User: A glutamate juts from a loop at the binding site of my target, the RNA-binding protein KhpA from unclassified Candidatus Dependentiae. My binder is a nanobody.

Target: MIKDLVEYTIKKIVEEPEKVSVIETQEGKRIVLEVRVASVDVGKVIGKEGRTIKALRNMVSALSEKDSEFLLDVVEAK

Starting nanobody: QVQLQESGGGLVQAGGSLRLSCAASGSISRILATDWDRQAPGKQRELVATIFSDGGTEYADSVKGRFTISRDNAKNTVYLQMNSLKPEDTAVYYCNADVAVSPYTIFMYWGQGTQVTVSS

Co-folded model of the target and the binder:
Amino acid sequence: MIKDLVEYTIKKIVEEPEKVSVIETQEGKRIVLEVRVASVDVGKVIGKEGRTIKALRNMVSALSEKDSEFLLDVVEAK
Amino acid sequence: QVQLQESGGGLVQAGGSLRLSCAASGSISRILATDWDRQAPGKQRELVATIFSDGGTEYADSVKGRFTISRDNAKNTVYLQMNSLKPEDTAVYYCNADVAVSPYTIFMYWGQGTQVTVSS
Repeated sequence: MIKDLVEYTIKKIVEEPEKVSVIETQEGKRIVLEVRVASVDVGKVIGKEGRTIKALRNMVSALSEKDSEFLLDVVEAK
Repeated sequence: QVQLQESGGGLVQAGGSLRLSCAASGSISRILATDWDRQAPGKQRELVATIFSDGGTEYADSVKGRFTISRDNAKNTVYLQMNSLKPEDTAVYYCNADVAVSPYTIFMYWGQGTQVTVSS
């Protein structure tokens, strides 16, 4: 599952892996993966000028089916 | 909400040039990166070019030296200049952007795409 791969990958790069969760929502033809991380870890997921989050999105795109559109959003866990 | 609108697509003969535009509108905070992707019928979507907020650029090997991504911050518009076009460049071209709507919240937005057709 793409969701599980994203969650696994994020947990490997953050300081507080226990606060990581990924929520999948269907919005029409698009699947939104909402990545929740601790505040301290948001910067690690984004990376310098967004390079890390872009790499994650490229990974998801490479694994998705041709007719599927995935969005990957990042939010602070509360 | 941010909306992205592509334009500049069309039909062109091999060897020709096109310039695509991706105009951003709406509640624009900080755009971290903007990509151009393309998808030909029956094929997987391919990343073509990226421009980051610091002006850094990256290109797919298949377009390097022929395509140039650039940005006009005053117009919130990203361009893709496509030179020496080949029939294999035929695809729908999409722009997408990563937008920091707060220091702790990043959303991804897509445009609807613009068709580029390169005839042999």

How do they meet?

Reply: Every structure and outcome here is computed, not measured. The nanobody's CDR3 loop pairs with a target strand, CDR2 meets that glutamate, Glu49, and binder Asp35 and Asp98 form salt bridges with a basic helix. Numbering is sequential along each chain, not by an antibody scheme.

User: The first trial makes p.Phe52Tyr, p.Asp54Leu and p.Pro103Arg in the binder. Phe52 rests on target Arg51, Asp54 touches target Glu49 and salt-bridges Arg51, and Pro103 grazes target Val42. Is this variant going to bind worse?

Reply: No, about equally in the prediction, so the start remains the running best. Tyr52 spreads across target Glu49, Arg51 and Lys54. Leu54 loses the salt bridge, but binder Glu58 takes it up, perhaps compensating.

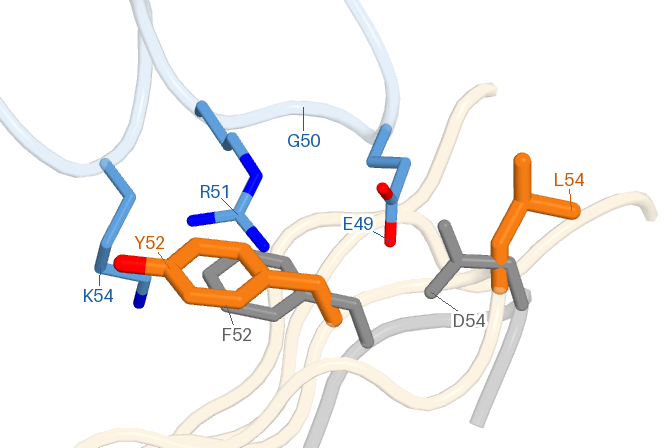
Replacements p.Phe52Tyr and p.Asp54Leu, old side chains gray and new orange, with target Glu49, Arg51 and Lys54 in blue. Only one of the repeated predictions is pictured each time, with dashes for its possible hydrogen bonds; the text follows the consensus of the predictions, so the two can differ.

User: Leu32 in CDR1 only brushes target Ile46, Glu49 and Gly50. Is binding enhanced by p.Leu32Ile?

Reply: Yes, predicted binding is enhanced, making this the running best. Ile32 settles against target Ile46, and binder Ser53 gains hydrogen bonds to the target's Glu49 backbone. Branching nearer the backbone may fit this hydrophobic spot better.

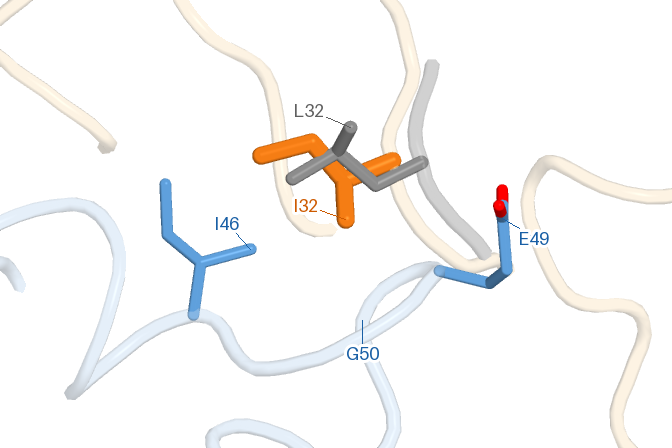
Replacement p.Leu32Ile beside target Ile46, Glu49 and Gly50.

User: In CDR3, Ile106 lies against target Ile46 and Val74, and Phe107 against target Asp73. Explain what p.Ile106Leu with p.Phe107Leu does to binding.

Reply: The pair impairs predicted binding and is dropped. Both leucines keep those contacts, and Leu106 adds target Ile53, but binder Ile32 and Ser53 lose their recent gains. Repacking here may disturb the neighbouring loops.

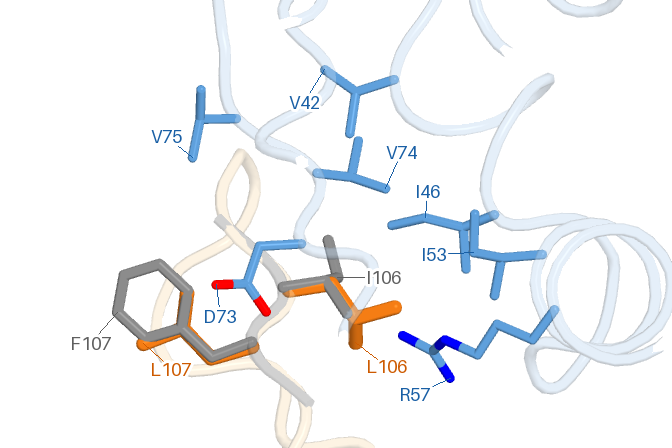
Replacements p.Ile106Leu and p.Phe107Leu near target Ile46, Ile53, Asp73 and Val74.

User: How does p.Phe107Leu alone, over target Asp73, fare compared with the running best?

Reply: It is predicted to fare about equally and is not kept. Leu107 still covers Asp73, so the ring seems dispensable. That implicates binder Leu106 in the previous loss, at least in that sequence.

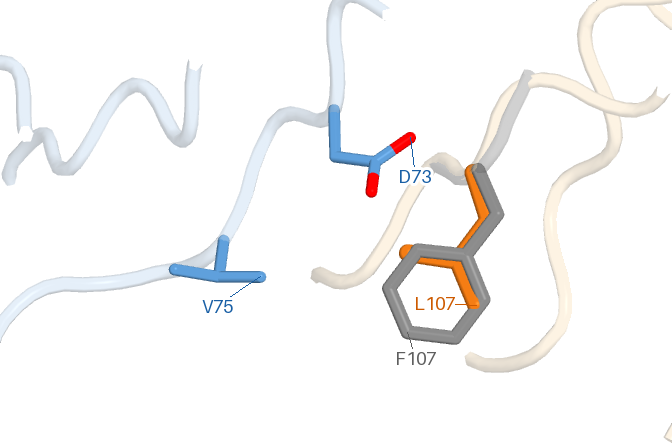
Replacement p.Phe107Leu with target Asp73 and Val75.

User: Binder Phe52 contacts target Arg51 and Lys54, Ser53 hydrogen-bonds target Glu49, and Tyr104 in CDR3 covers target Ser39, Val42 and Glu76. Is binding lower or higher after p.Phe52Glu, p.Ser53Arg and p.Tyr104Val?

Reply: Far lower, as modelled, so none is kept. The nanobody cannot be placed reliably, leaving no contacts to read. Removing two aromatic rings while enlarging a closely bonded serine may be too disruptive, but their shares are unknown.

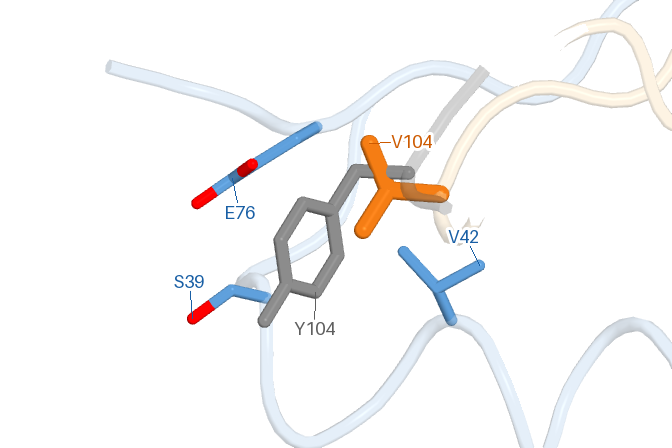
Replacement p.Tyr104Val with target Ser39, Val42 and Glu76.

User: In CDR3, Pro103 skims target Val42, while Met108 leans on target Arg57 and Leu71, its backbone bonding to Asp73. Pick the word for binding after p.Pro103Ile and p.Met108Leu: stronger or weaker?

Reply: Weaker, by prediction, and the running best stands. Both new residues keep the old contacts. Binder Asp98 stops packing against target Arg57, but that hardly explains the result.

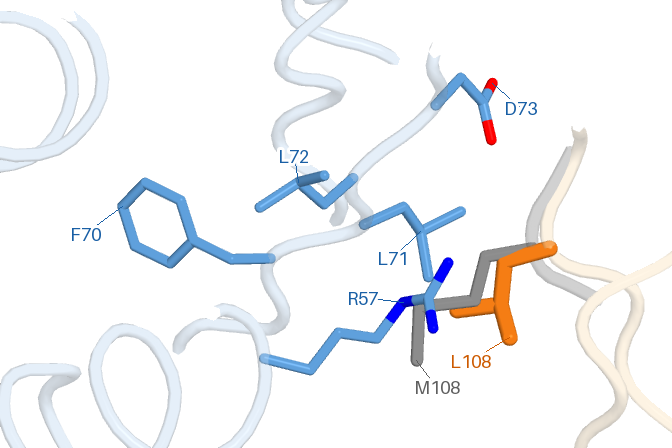
Replacement p.Met108Leu near target Arg57, Leu71 and Asp73.

User: Binder Phe107 sits over target Asp73. Is the p.Phe107Lys variant going to bind worse?

Reply: No, it is expected to bind about equally, and is not adopted. Lys107 keeps the packing and adds a salt bridge to Asp73. The cost of taking water from both charges may cancel their attraction.

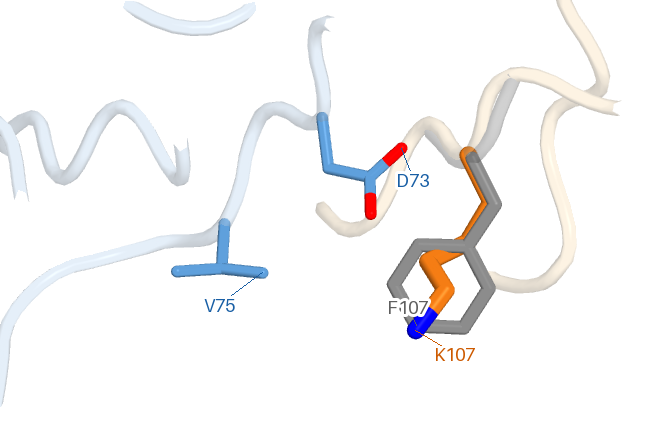
Replacement p.Phe107Lys beside target Asp73 and Val75.

User: Binder Tyr104 touches target Ser39 and Val42 and pairs backbones with Glu76, while binder Phe107 meets target Asp73. Is binding enhanced by p.Tyr104His with p.Phe107Leu?

Reply: No, computed binding is essentially unaltered, so neither carries forward. The contacts persist, and His104 adds a hydrogen bond to target Glu76. A smaller ring apparently serves about as well.

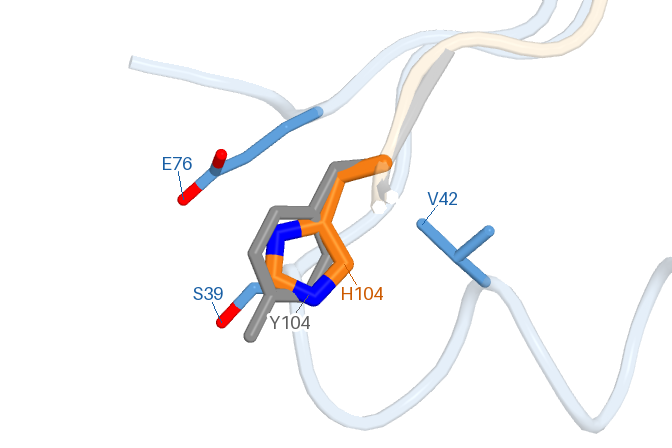
Replacement p.Tyr104His among target Ser39, Val42 and Glu76.

User: Binder Ile32 rests on target Ile46, and binder Ser53 bonds to the backbone and side chain of target Glu49. Explain what p.Ile32Met with p.Ser53His does.

Reply: It impairs modelled binding, and both are discarded. Met32 leaves Ile46 for Glu49, while His53 keeps a hydrogen bond to the glutamate but loses hold of its backbone. Either loss could matter.

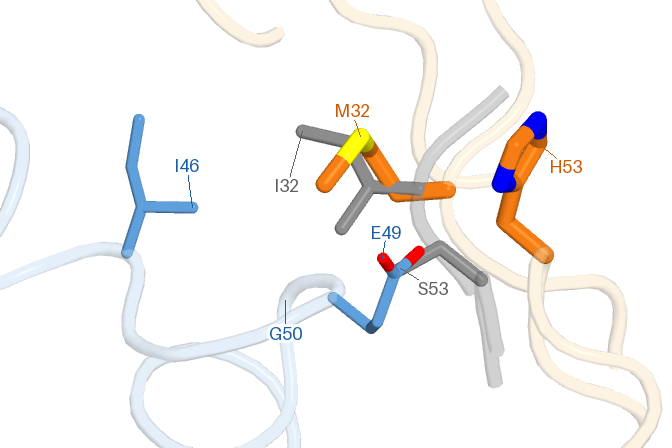
Replacements p.Ile32Met and p.Ser53His with target Ile46, Glu49 and Gly50.

User: Binder Phe52 lies along target Arg51 and Lys54, and Thr105 in CDR3 scarcely reaches target Val74 and Val75. Briefly, how does p.Phe52Tyr with p.Thr105Phe fare?

Reply: It fares worse in the prediction and is set aside. Tyr52 keeps the same partners. Binder Phe105 and Phe107 now press on target Val75, while binder Tyr104 loses target Val42. Added bulk may shift CDR3, though neither replacement is isolated.

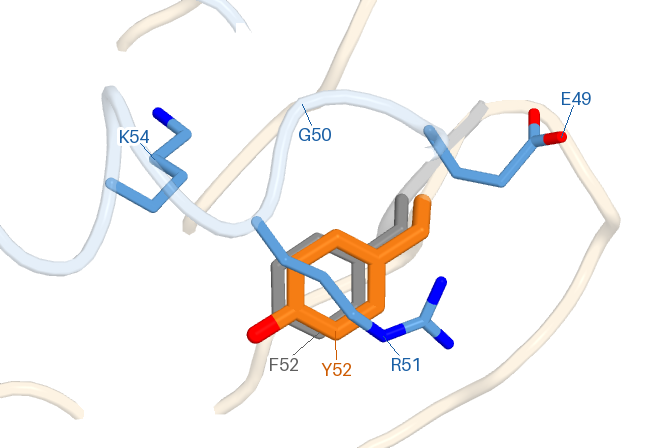
Replacement p.Phe52Tyr near target Glu49, Arg51 and Lys54.

User: Ser29 in CDR1 has no lasting contact, binder Phe107 touches target Asp73, and binder Met108 touches target Arg57 and Leu71. Is binding lower or higher after p.Ser29Ile, p.Phe107Leu and p.Met108Asn?

Reply: Higher, as predicted binding goes, and all three enter the running best. Asn108 trades target Arg57 for Leu72, keeping Leu71 and its backbone bond to Asp73. Leu107 stays on that aspartate, and Ile29 remains unengaged. Asparagine may suit the strand better, but the credit cannot be divided.

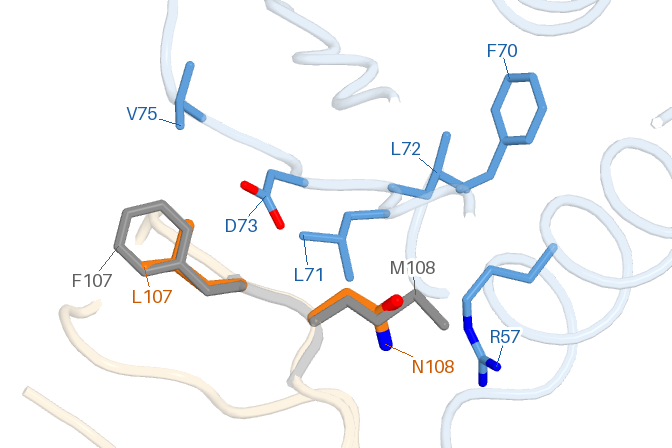
Replacements p.Met108Asn and p.Phe107Leu with target Arg57, Leu71, Leu72 and Asp73.

User: In CDR3, Asn96 hydrogen-bonds target Arg57, Tyr104 covers target Ser39, Val42 and Glu76, and Leu107 meets target Asp73. Pick the word for p.Asn96Gln, p.Tyr104Asn and p.Leu107His together: stronger or weaker?

Reply: Weaker, as computed, so the running best is unchanged. Asn104 and His107 add hydrogen bonds to target Glu76 and Asp73 respectively, but Gln96 nearly loses Arg57. The new bonds may not repay that loss or the missing ring at 104.

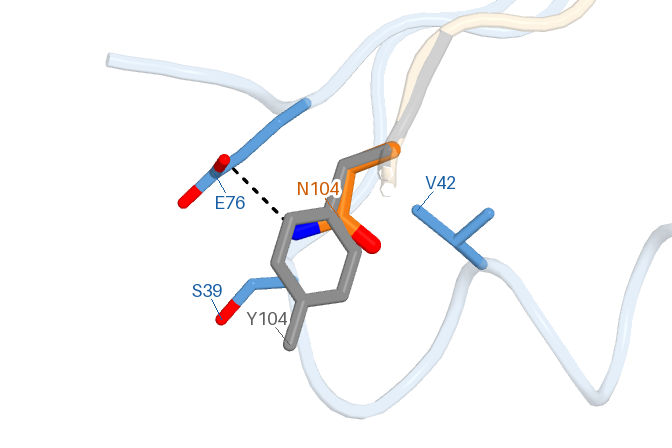
Replacement p.Tyr104Asn beside target Ser39, Val42 and Glu76.

User: Ser102 in CDR3 has no stable partner, and Ile106 touches target Ile46 and pairs backbones with Val74. Is a variant with p.Ser102Gly and p.Ile106Leu going to bind worse?

Reply: No, it is predicted to bind better and becomes the running best. Leu106 nestles among target Ile46, Ile53 and Val74, and binder Asn108 gains a hydrogen bond to the target's Leu72 backbone. Gly102 stays unengaged. Since Leu106 appears in an earlier loss, its value probably depends on context, perhaps glycine's flexibility or the intervening replacements.

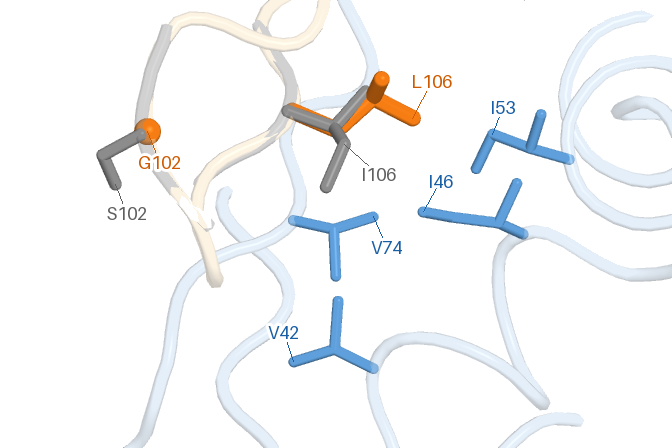
Replacements p.Ile106Leu and p.Ser102Gly with target Val42, Ile46, Ile53 and Val74.

User: Binder Arg30 in CDR1 grazes target Glu49, and Val99 in CDR3 makes no persistent contact. Is binding enhanced by p.Arg30Lys with p.Val99Leu?

Reply: Yes, modelled binding is enhanced, and both are kept. Neither new residue holds the target, so the effect is presumably indirect. Binder Gln39, Thr50 and Asp98 gain contacts with target Asp67, Lys54 and Arg57 respectively, while some other contacts with those basic residues disappear.

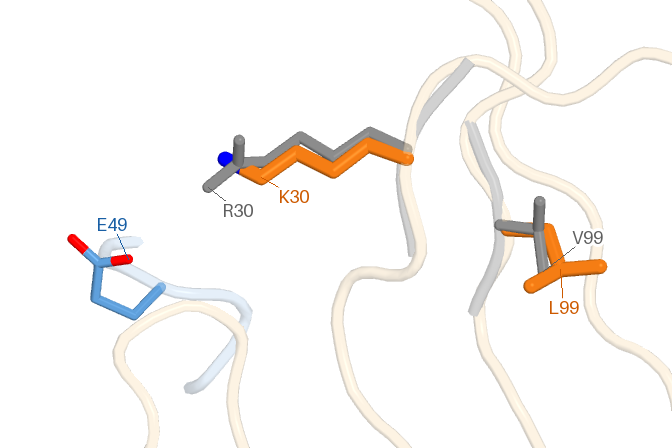
Replacements p.Arg30Lys and p.Val99Leu with target Glu49.

User: In CDR2, Thr50 leans on target Lys54 and Ser53 grips target Glu49. How does p.Thr50Ser with p.Ser53His fare against the running best?

Reply: It is predicted to fare worse and is dropped. Ser50 hardly reaches Lys54, and His53 keeps the backbone pairing but lacks serine's side-chain bond to the Glu49 backbone. Both histidine variants lose that bond, suggesting serine fits better, though neither tests it alone.

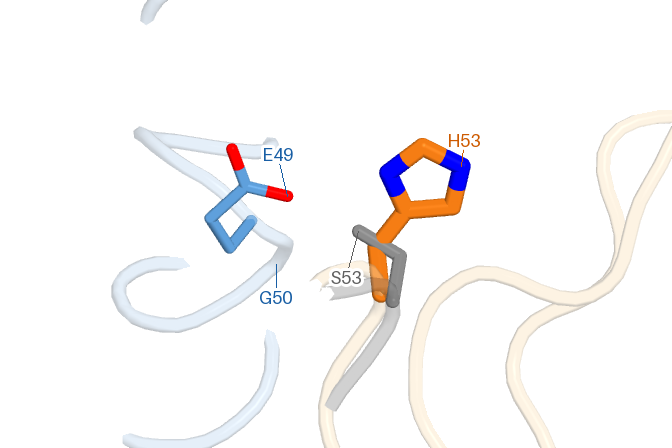
Replacement p.Ser53His beside target Glu49 and Gly50.

User: Binder Ile32 now only brushes target Ile46, Glu49 and Gly50, while binder Asn108 touches target Leu71 and hydrogen-bonds Leu72 and Asp73. Is binding lower or higher after p.Ile32Ser and p.Asn108Pro?

Reply: Far lower in the prediction, so neither is kept. No dependable arrangement of the complex emerges. Proline lacks a backbone amide hydrogen and could break the strand pairing, while serine removes hydrophobic bulk, but both explanations are inferences.

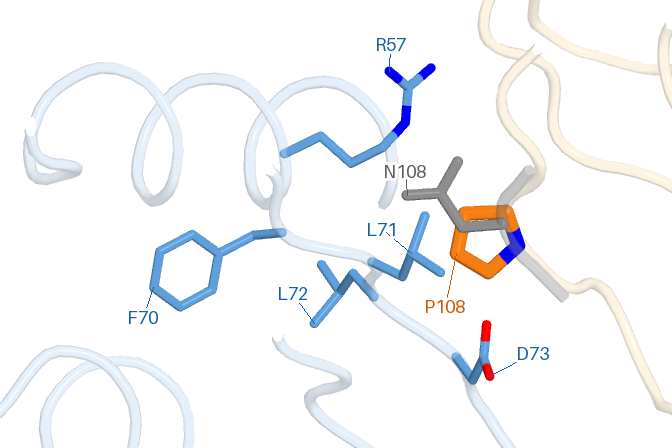
Replacement p.Asn108Pro, laid onto the earlier design's pose, near target Arg57, Leu71, Leu72 and Asp73.

User: Which design is best overall?

Reply: The one carrying p.Ser29Ile, p.Arg30Lys, p.Leu32Ile, p.Val99Leu, p.Ser102Gly, p.Ile106Leu, p.Phe107Leu and p.Met108Asn. It is predicted to bind far better than the start, with a confidently modelled interface.

Its sequence: QVQLQESGGGLVQAGGSLRLSCAASGSIIKIIATDWDRQAPGKQRELVATIFSDGGTEYADSVKGRFTISRDNAKNTVYLQMNSLKPEDTAVYYCNADLAVGPYTLLNYWGQGTQVTVSS

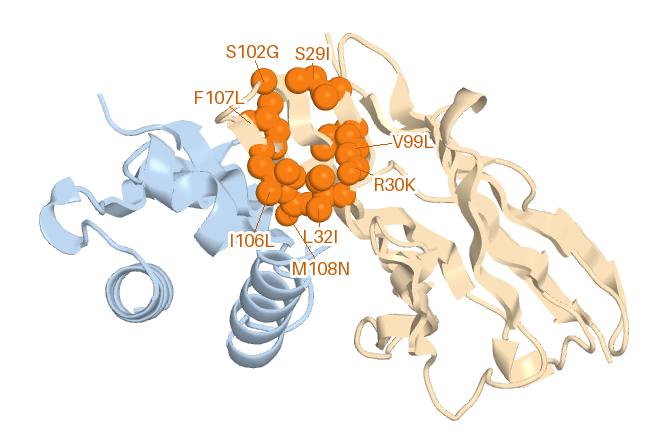
The final complex, target pale blue and binder pale orange, with side chains that differ from the start as orange spheres.

User: What does this target want from a binder?

Reply: The predictions favor a CDR3 whose backbone at 104, 106 and 108 bonds to target Glu76, Val74 and Asp73. They lean toward a ring at 104, a branched hydrophobic residue at 106 facing target Ile46 and Ile53, and asparagine at 108. Binder position 107 tolerates phenylalanine, leucine or lysine.

Elsewhere on the binder, they favor isoleucine at 32, the only gain isolated to one replacement, and a small serine at 53 against target Glu49. The best design also retains an aromatic residue at 52 along target Arg51 and Lys54, and aspartates at 35 and 98 facing the basic helix.

Judging from combined replacements, they discourage proline at 108, bulk at 53 or 105, and stripping the rings from 52 and 104. Extra polar bonds to the side chains of target Asp73 and Glu76 bring no evident predicted benefit.